Substitutions in a minibinder against a plasmid replication activator

The target is the plasmid replication, integration and excision activator from Actinomycetes.

Target sequence: MALKDMWIPTDFAAVFPQGLMLVGNIEPDEEFSSDRNAPKRQKIDMDRDGNGSRKRMWKATVMDPAGAGKGAKNTGLDITFVSDVVPVPSADEVMPGFRPIQLEGLMLKPRVVGNGEFKSIGFYIRATGIVGDNSGAKVNEPAARKAA

Starting binder sequence: MEELEKLVEKIEKYLPKISSGSGNPEEVRLQIVFLRQAVEYILKENDKEFKKRYKKFLKEILKILEK

Here is the predicted structure of the unmutated complex.
């Protein structure tokens, strides 16, 4: 069982010493809706009590090169970005659909994974951006109070 | 040594055993790094409720690993 609201800031280089590979594109993390006439809505980081950053949420799949050893089949990881602006990687693709990234504001939340007799340790992974994202040195940020 | 740090040390001794049987060594490394960073953060914040919840989580993990 996940620890509710226990997002723990962690050091990216310690967790992913070989960096990560972004697989494909970063896309809006959209709420499910059964109303066919309702517009699709991007999830916002805010709980029922109004706690949270109120920033938009984005989803991505990444690959950890450290886990790409012999026979590795499930090296993909799901990441959630919490940011009002979609993170834009600055590095070139090293192969079609794969580009190296490093995460800013990395947070992990522990969870127990599996069921029955074979439970183990897992994590939810969240970040606030990508290192070296120069999509606009504050150009696309909402009116930040202290932006100069 | 803090009780949380002792619990993590116990968990770390069991994790390589699982890896040597059938586990992925890189996954074990990731688990250990995260467990240690979480303890460091929780001790720095000195939040009594976080410590209690994380200690309970670590004890549950130990029970799973010790069977």
């Amino acid at each position: 069982m996940a620890l509710k609201d226990m997002w723990i800031p962690t050091d990216f280089a310690a967790v992913f010493p070989q960096g990560l590979m972004l697989v494909g594109n970063i896309e809006p993390d959209e709420e499910f809706s059964s109303d066919r006439n309702a517009p699709k809505r991007q999830k916002i980081d805010m709980d029922r009590d109004g706690n949270g950053s109120r920033k938009r949420m984005w989803k991505a799949t990444v690959m950890d090169p450290a886990g790409a050893g012999k026979g590795a089949k499930n090296t993909g990881l799901d990441i959630t970005f919490v940011s009002d602006v979609v993170p834009v990687p600055s590095a070139d693709e090293v192969m079609p659909g794969f580009r190296p990234i490093q995460l800013e504001g990395l947070m992990l939340k522990p969870r127990v994974v599996g069921n029955g007799e074979f439970k183990s340790i897992g994590f939810y992974i969240r970040a606030t951006g990508i290192v070296g994202d120069n999509s606009g040195a504050k150009v696309n940020e909402p009116a930040a109070r202290k932006a100069a | 040594m803090e009780e949380l740090e002792k619990l993590v040390e116990k968990i770390e001794k069991y994790l390589p055993k699982i890896s040597s049987g059938s586990g992925n060594p890189e996954e074990v490394r990731l688990q250990i790094v995260f467990l240690r960073q979480a303890v460091e953060y929780i001790l720095k914040e000195n939040d009594k409720e976080f410590k209690k919840r994380y200690k309970k989580f670590l004890k549950e993990i130990l029970k799973i690993l010790e069977k």

All structures and binding outcomes here are predicted from modelled complexes, not measured.

What does N24T/Q31A do to the starting binder, the first parent?

Result: The mutant ranks worse and cannot be placed reliably on the target. Binder N24, in a loop, has no lasting contact, but Q31 in helix 2 lies against target I121 and hydrogen-bonds to its backbone. Alanine cannot make that side-chain bond, a plausible cost.

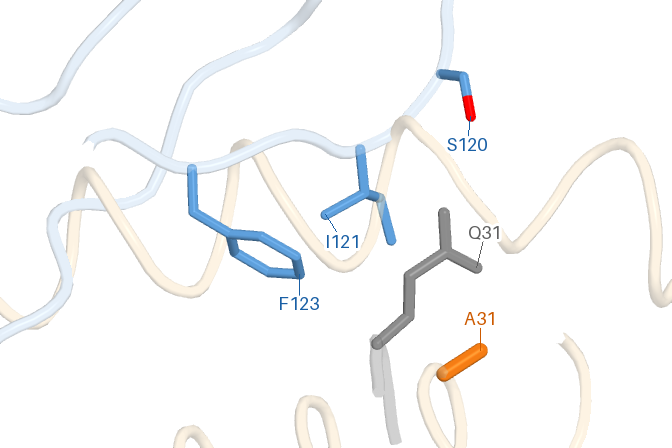
Q31A overlaid on the parent's pose near target I121 and F123, with the old side chain gray, the new one orange and target residues blue. Each close-up shows one of several predicted models, with close polar atoms joined by dashes; the text counts only contacts that most of the models share.

How does Q37W/A38Y/F57Q fare?

Result: The calculation strongly disfavors it, and its binding mode is uncertain. In the parent, Q37 bonds to the target D11 backbone, A38 meets target I8, and F57 in helix 3 covers target P110. The new rings may crowd helix 2, while glutamine gives up aromatic packing.

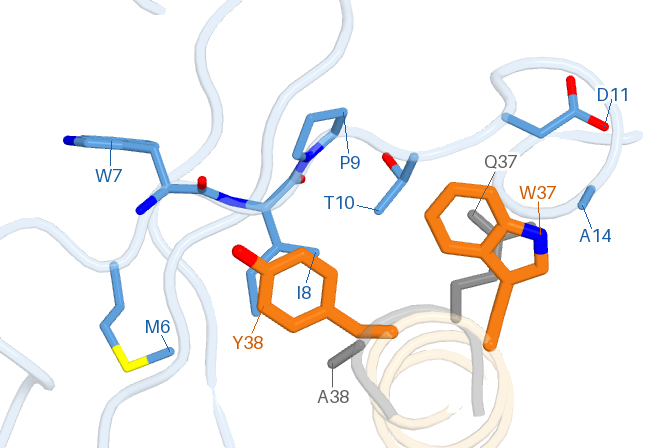
Q37W/A38Y overlaid on the parent's pose near target I8, T10 and D11.

What happens with F57W/I61V in helix 3?

Result: The ranking holds about level, so the parent stays. Tryptophan keeps target P110 and also reaches L3, R111 and I121, while valine retains isoleucine's contact with target I121. The broader contact brings no net predicted gain.

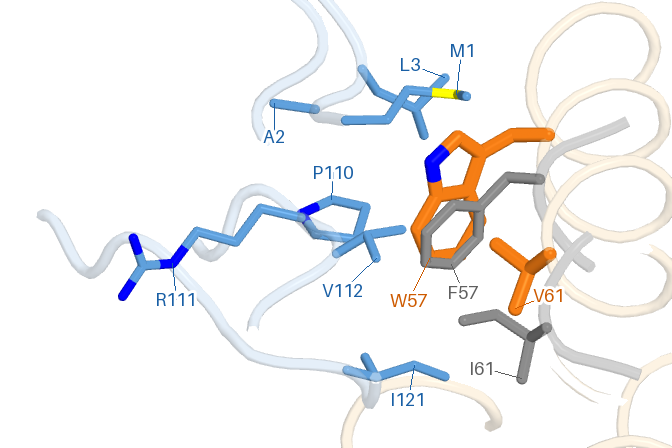
F57W/I61V beside target L3, P110, R111 and I121.

What comes of E26I/Q31V in helix 2?

Result: The modelled interaction gets much weaker, with no dependable pose. Parent E26 rests on target A66 and G67. Both replacements are nonpolar and beta-branched, a shape helices accommodate less readily, and valine cannot supply Q31's hydrogen bond.

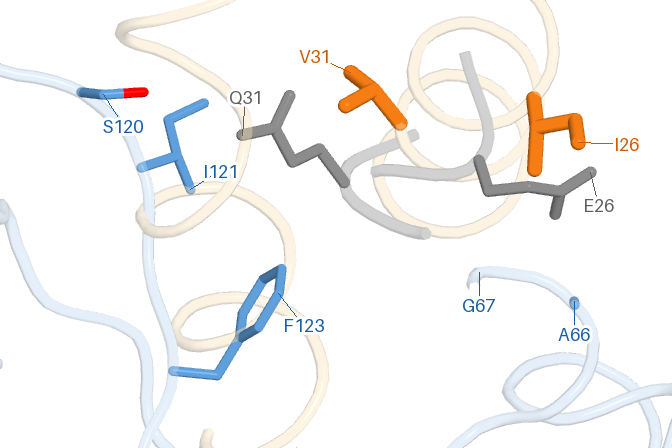
E26I/Q31V overlaid on the parent's pose near target A66, G67 and I121.

How does E26F/I42L/K67V compare?

Result: It ranks worse, and its placement is unclear. A ring replaces the glutamate beside target A66 and G67, leucine reshapes the side chain that met target M6, and the terminal binder K67 had no stable contact. These contacts do not identify a cause.

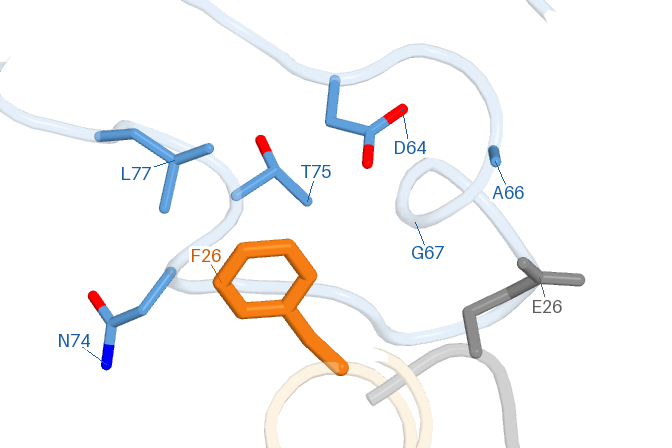
E26F overlaid on the parent's pose near target D64, A66 and G67.

What does F34M/Y41F change in helix 2?

Result: The calculation has no real preference, and the parent is kept. Methionine holds target L108 and F123 but trades I8, T10 and P110 for V15, F16 and I125. Binder F41 sits on target I8 and P9 as tyrosine did, suggesting that the hydroxyl is dispensable.

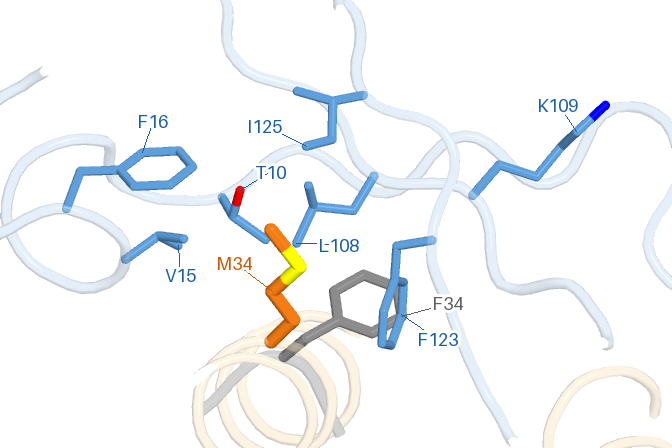
F34M among target V15, F16, L108 and F123.

What about L35F/Y41L/F57L?

Result: This mutant ranks far worse and finds no convincing pose. It enlarges the side chain against target I121 and removes the rings on target I8/P9 and P110. Flat rings stack well on proline, so leucine may be a poor stand-in.

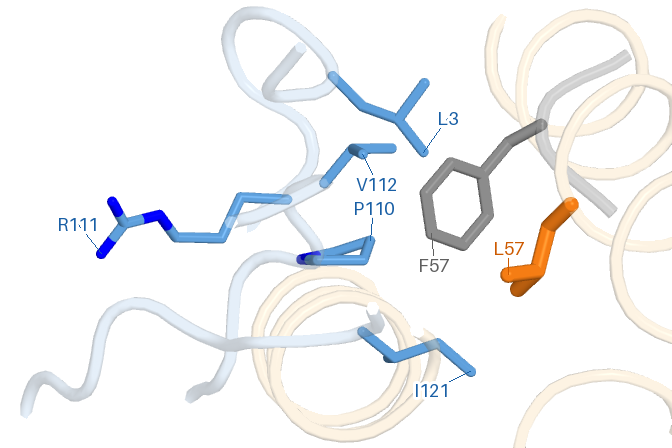
F57L overlaid on the parent's pose near target P110 and I121.

What is the effect of L30M/F57R?

Result: It is heavily disfavored by the calculation, and the pose is in doubt. Parent L30, in helix 2, contacts target V15 and F123. Methionine preserves its nonpolar character, so replacing the ring on target P110 with a charge seems the likelier problem.

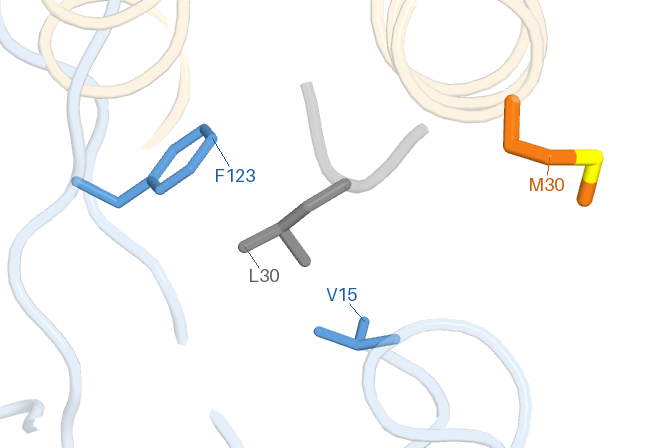
L30M overlaid on the parent's pose near target V15 and F123.

How does L30R/I61V fare?

Result: The modelled interaction gets stronger, and this mutant becomes the parent. Binder R30 lies along target V15 and F16, giving up F123, and forms a salt bridge with target D64. Arginine's nonpolar stem and charged tip suit a hydrophobic patch bordered by an acid. V61 still meets target I121, and binder R53 gains a bond to the target K4 backbone. The salt bridge is a likely contributor, although neither substitution is tested alone.

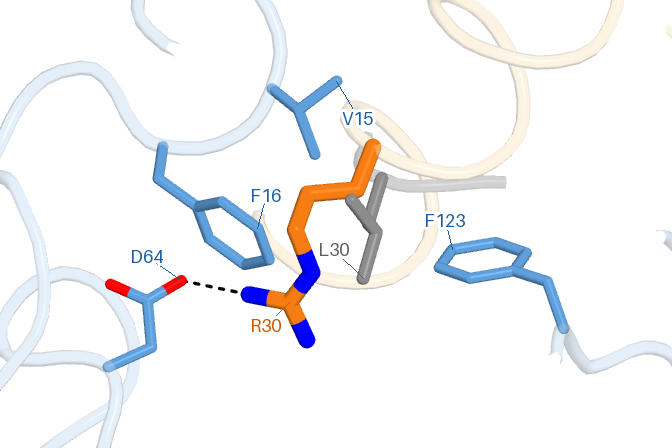
L30R beside target V15, F16, D64 and F123.

What does Y41R/F57L do to this parent?

Result: The ranking is far worse, with no trustworthy pose. The rings on target I8/P9 and P110/R111 are both lost. F57L also appeared in the earlier mutant lacking these rings, so the two positions' effects remain entangled.

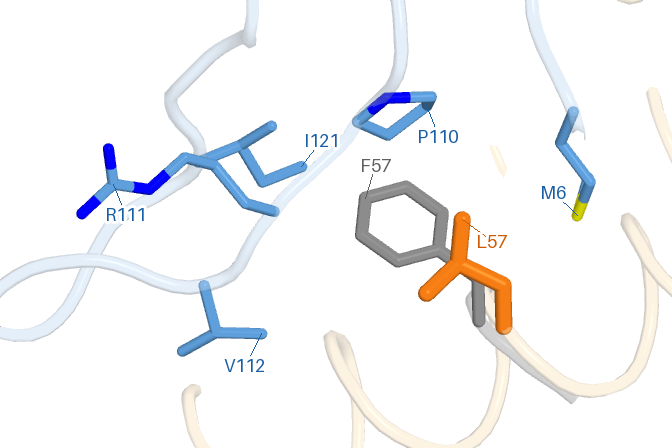
F57L near target P110, R111 and I121.

What happens with F34M/Y54F?

Result: The modelled interaction is essentially unchanged, so neither substitution is kept. Methionine again holds target L108 and F123, exchanging I8 and P110 for V15. In helix 3, binder F54 adds target L3 and P110 to tyrosine's M6 contact, perhaps compensating.

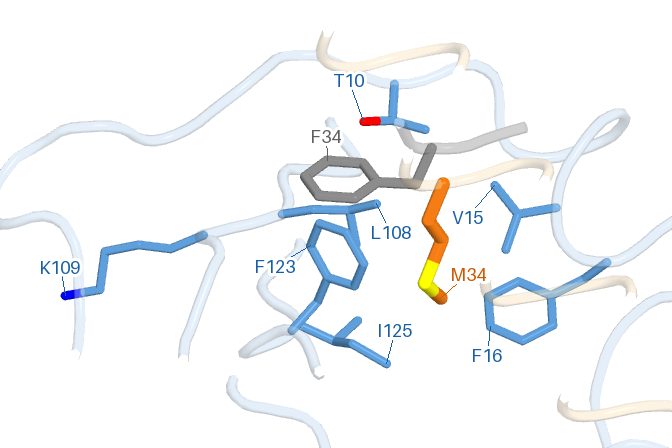
F34M among target V15, L108 and F123.

How does E26K/R30S/I42K compare?

Result: The calculation strongly disfavors it and settles on no clear pose. E26K removes a like charge near target D64, but serine is too short and uncharged to keep R30's salt bridge, and lysine brings charge toward nonpolar target I8. Those costs may outweigh any relief.

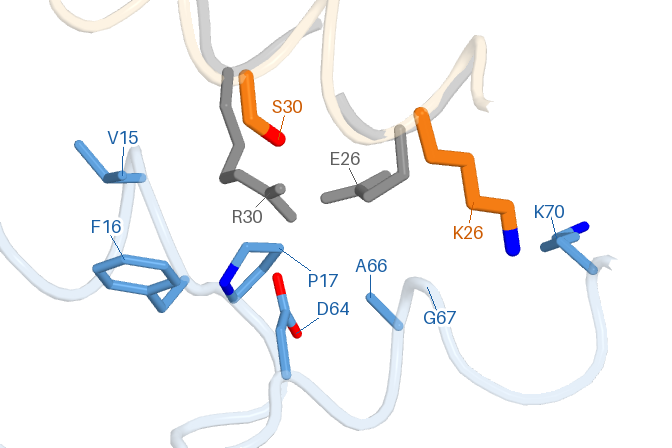
E26K/R30S overlaid on the parent's pose near target V15, F16 and D64.

What comes of F34I/Y54S/E60Y?

Result: It ranks worse. Isoleucine shifts contacts much as methionine did, serine still touches target M6, and tyrosine takes glutamate's place on target V112. Binder R53 loses target K4 and M6, and I42 loses target I8, suggesting a looser hold on this segment.

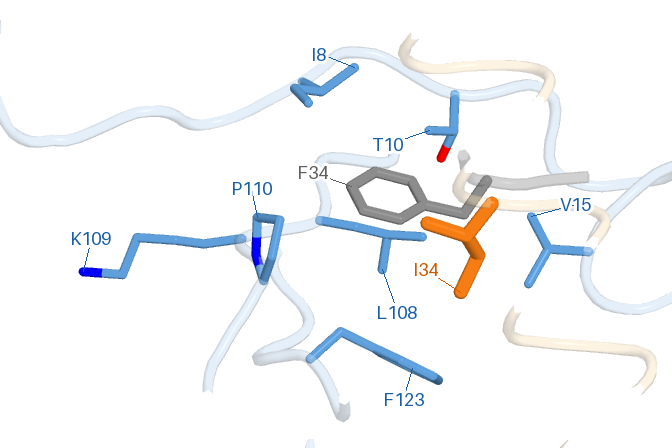
F34I among target V15, L108 and F123.

What does L15I/V33M change?

Result: The modelled interaction gets weaker. Binder L15, in helix 1, grazes target I121, whereas isoleucine has no lasting contact. Methionine in helix 2 meets target A14 just as valine did, and binder I42 loses target I8. These small shifts leave the cause uncertain.

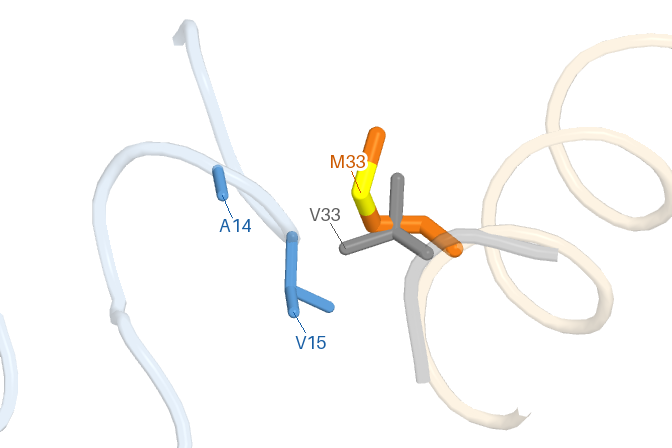
V33M beside target A14 and V15.

What about N24Q/D47H/E49D?

Result: It ranks about the same and is not carried forward. Binder Q24 brushes target K70, G71 and A72 instead of G67, H47 drops aspartate's faint touch on target K4, and position 49 stays off the interface. Such peripheral positions apparently matter little.

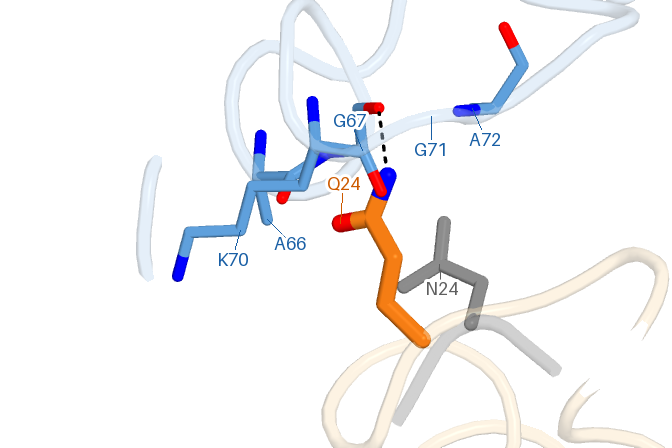
N24Q near target G67, K70, G71 and A72.

What is the effect of Q31K/F34M/F50M?

Result: The calculation rates it on a par with the parent, which stays. Lysine preserves the bond to the target I121 backbone, so a long hydrogen-bond donor seems to suffice. Binder M34 again meets target V15, L108 and F123, and M50 in helix 3 keeps target M6 but loses K4.

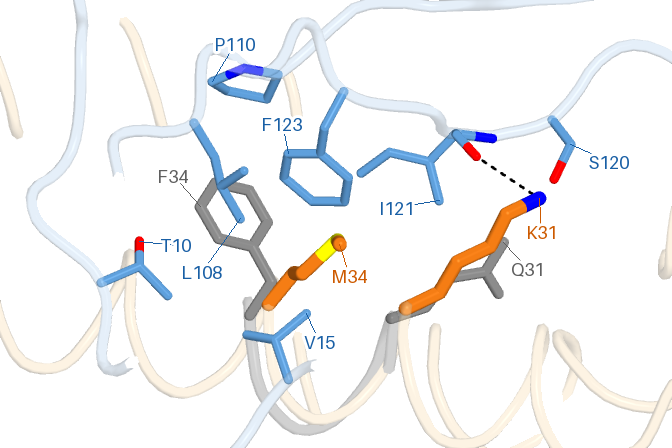
Q31K/F34M beside target V15, L108, I121 and F123.

How does I18R/F34N/E49D fare?

Result: The mutant is strongly favored by the calculation and becomes the parent. Binder I18, in helix 1, had no stable contact, but arginine's long donor side chain bonds to the backbone of target E117 and K119. The smaller N34 keeps target L108 and F123 while releasing I8 and P110, and binder V33, L35 and Q37 gain target V15, F123 and T10, respectively. D49 makes no lasting contact. The new hydrogen bonds are a plausible explanation, but the substitutions are not tested separately.

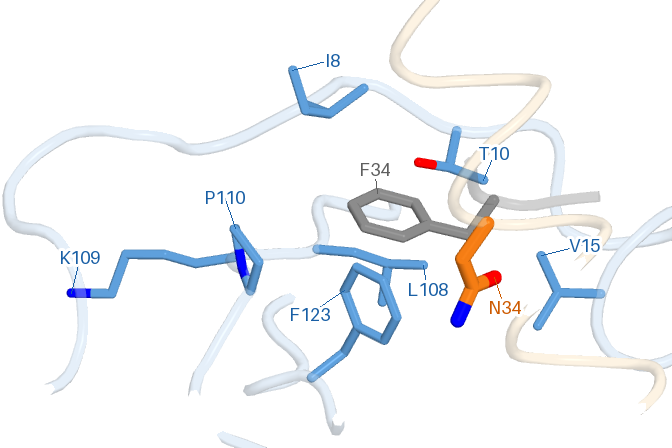
F34N among target I8, L108, P110 and F123.

The best design carries I18R/L30R/F34N/E49D/I61V. It ranks far better than the start, and its interface is predicted with confidence.

Final binder sequence: MEELEKLVEKIEKYLPKRSSGSGNPEEVRRQIVNLRQAVEYILKENDKDFKKRYKKFLKEVLKILEK

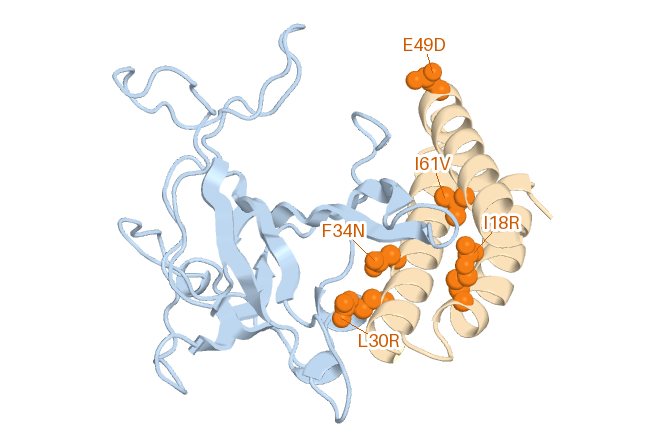
The final complex, with the target pale blue, the binder pale orange and side chains that differ from the start as orange spheres.

What does this target want from a binder?

The predictions favor nonpolar packing combined with long polar side chains. Arginine at binder position 30 spans target V15 and F16 to reach D64, and arginine at 18 reaches the target E117 and K119 backbone. Glutamine or lysine at 31 bonds to the target I121 backbone, while binder Q37 bonds to that of target D11.

Aromatic rings appear preferred at binder 41 (tyrosine or phenylalanine), over target I8 and P9, and at 57 (phenylalanine or tryptophan), over target P110. Binder I42, F50 and Y54 cover the target M6 to I8 stretch, and valine or isoleucine at 61 meets target I121. Position 34 faces target L108 and F123 but needs no ring, accepting methionine or asparagine.

The calculation disfavors mutants that put small nonpolar residues at 31, serine at 30, bulky rings at 37 and 38, or non-aromatic residues at 41 or 57. Each of these came with other substitutions, so they are patterns to avoid rather than isolated causes.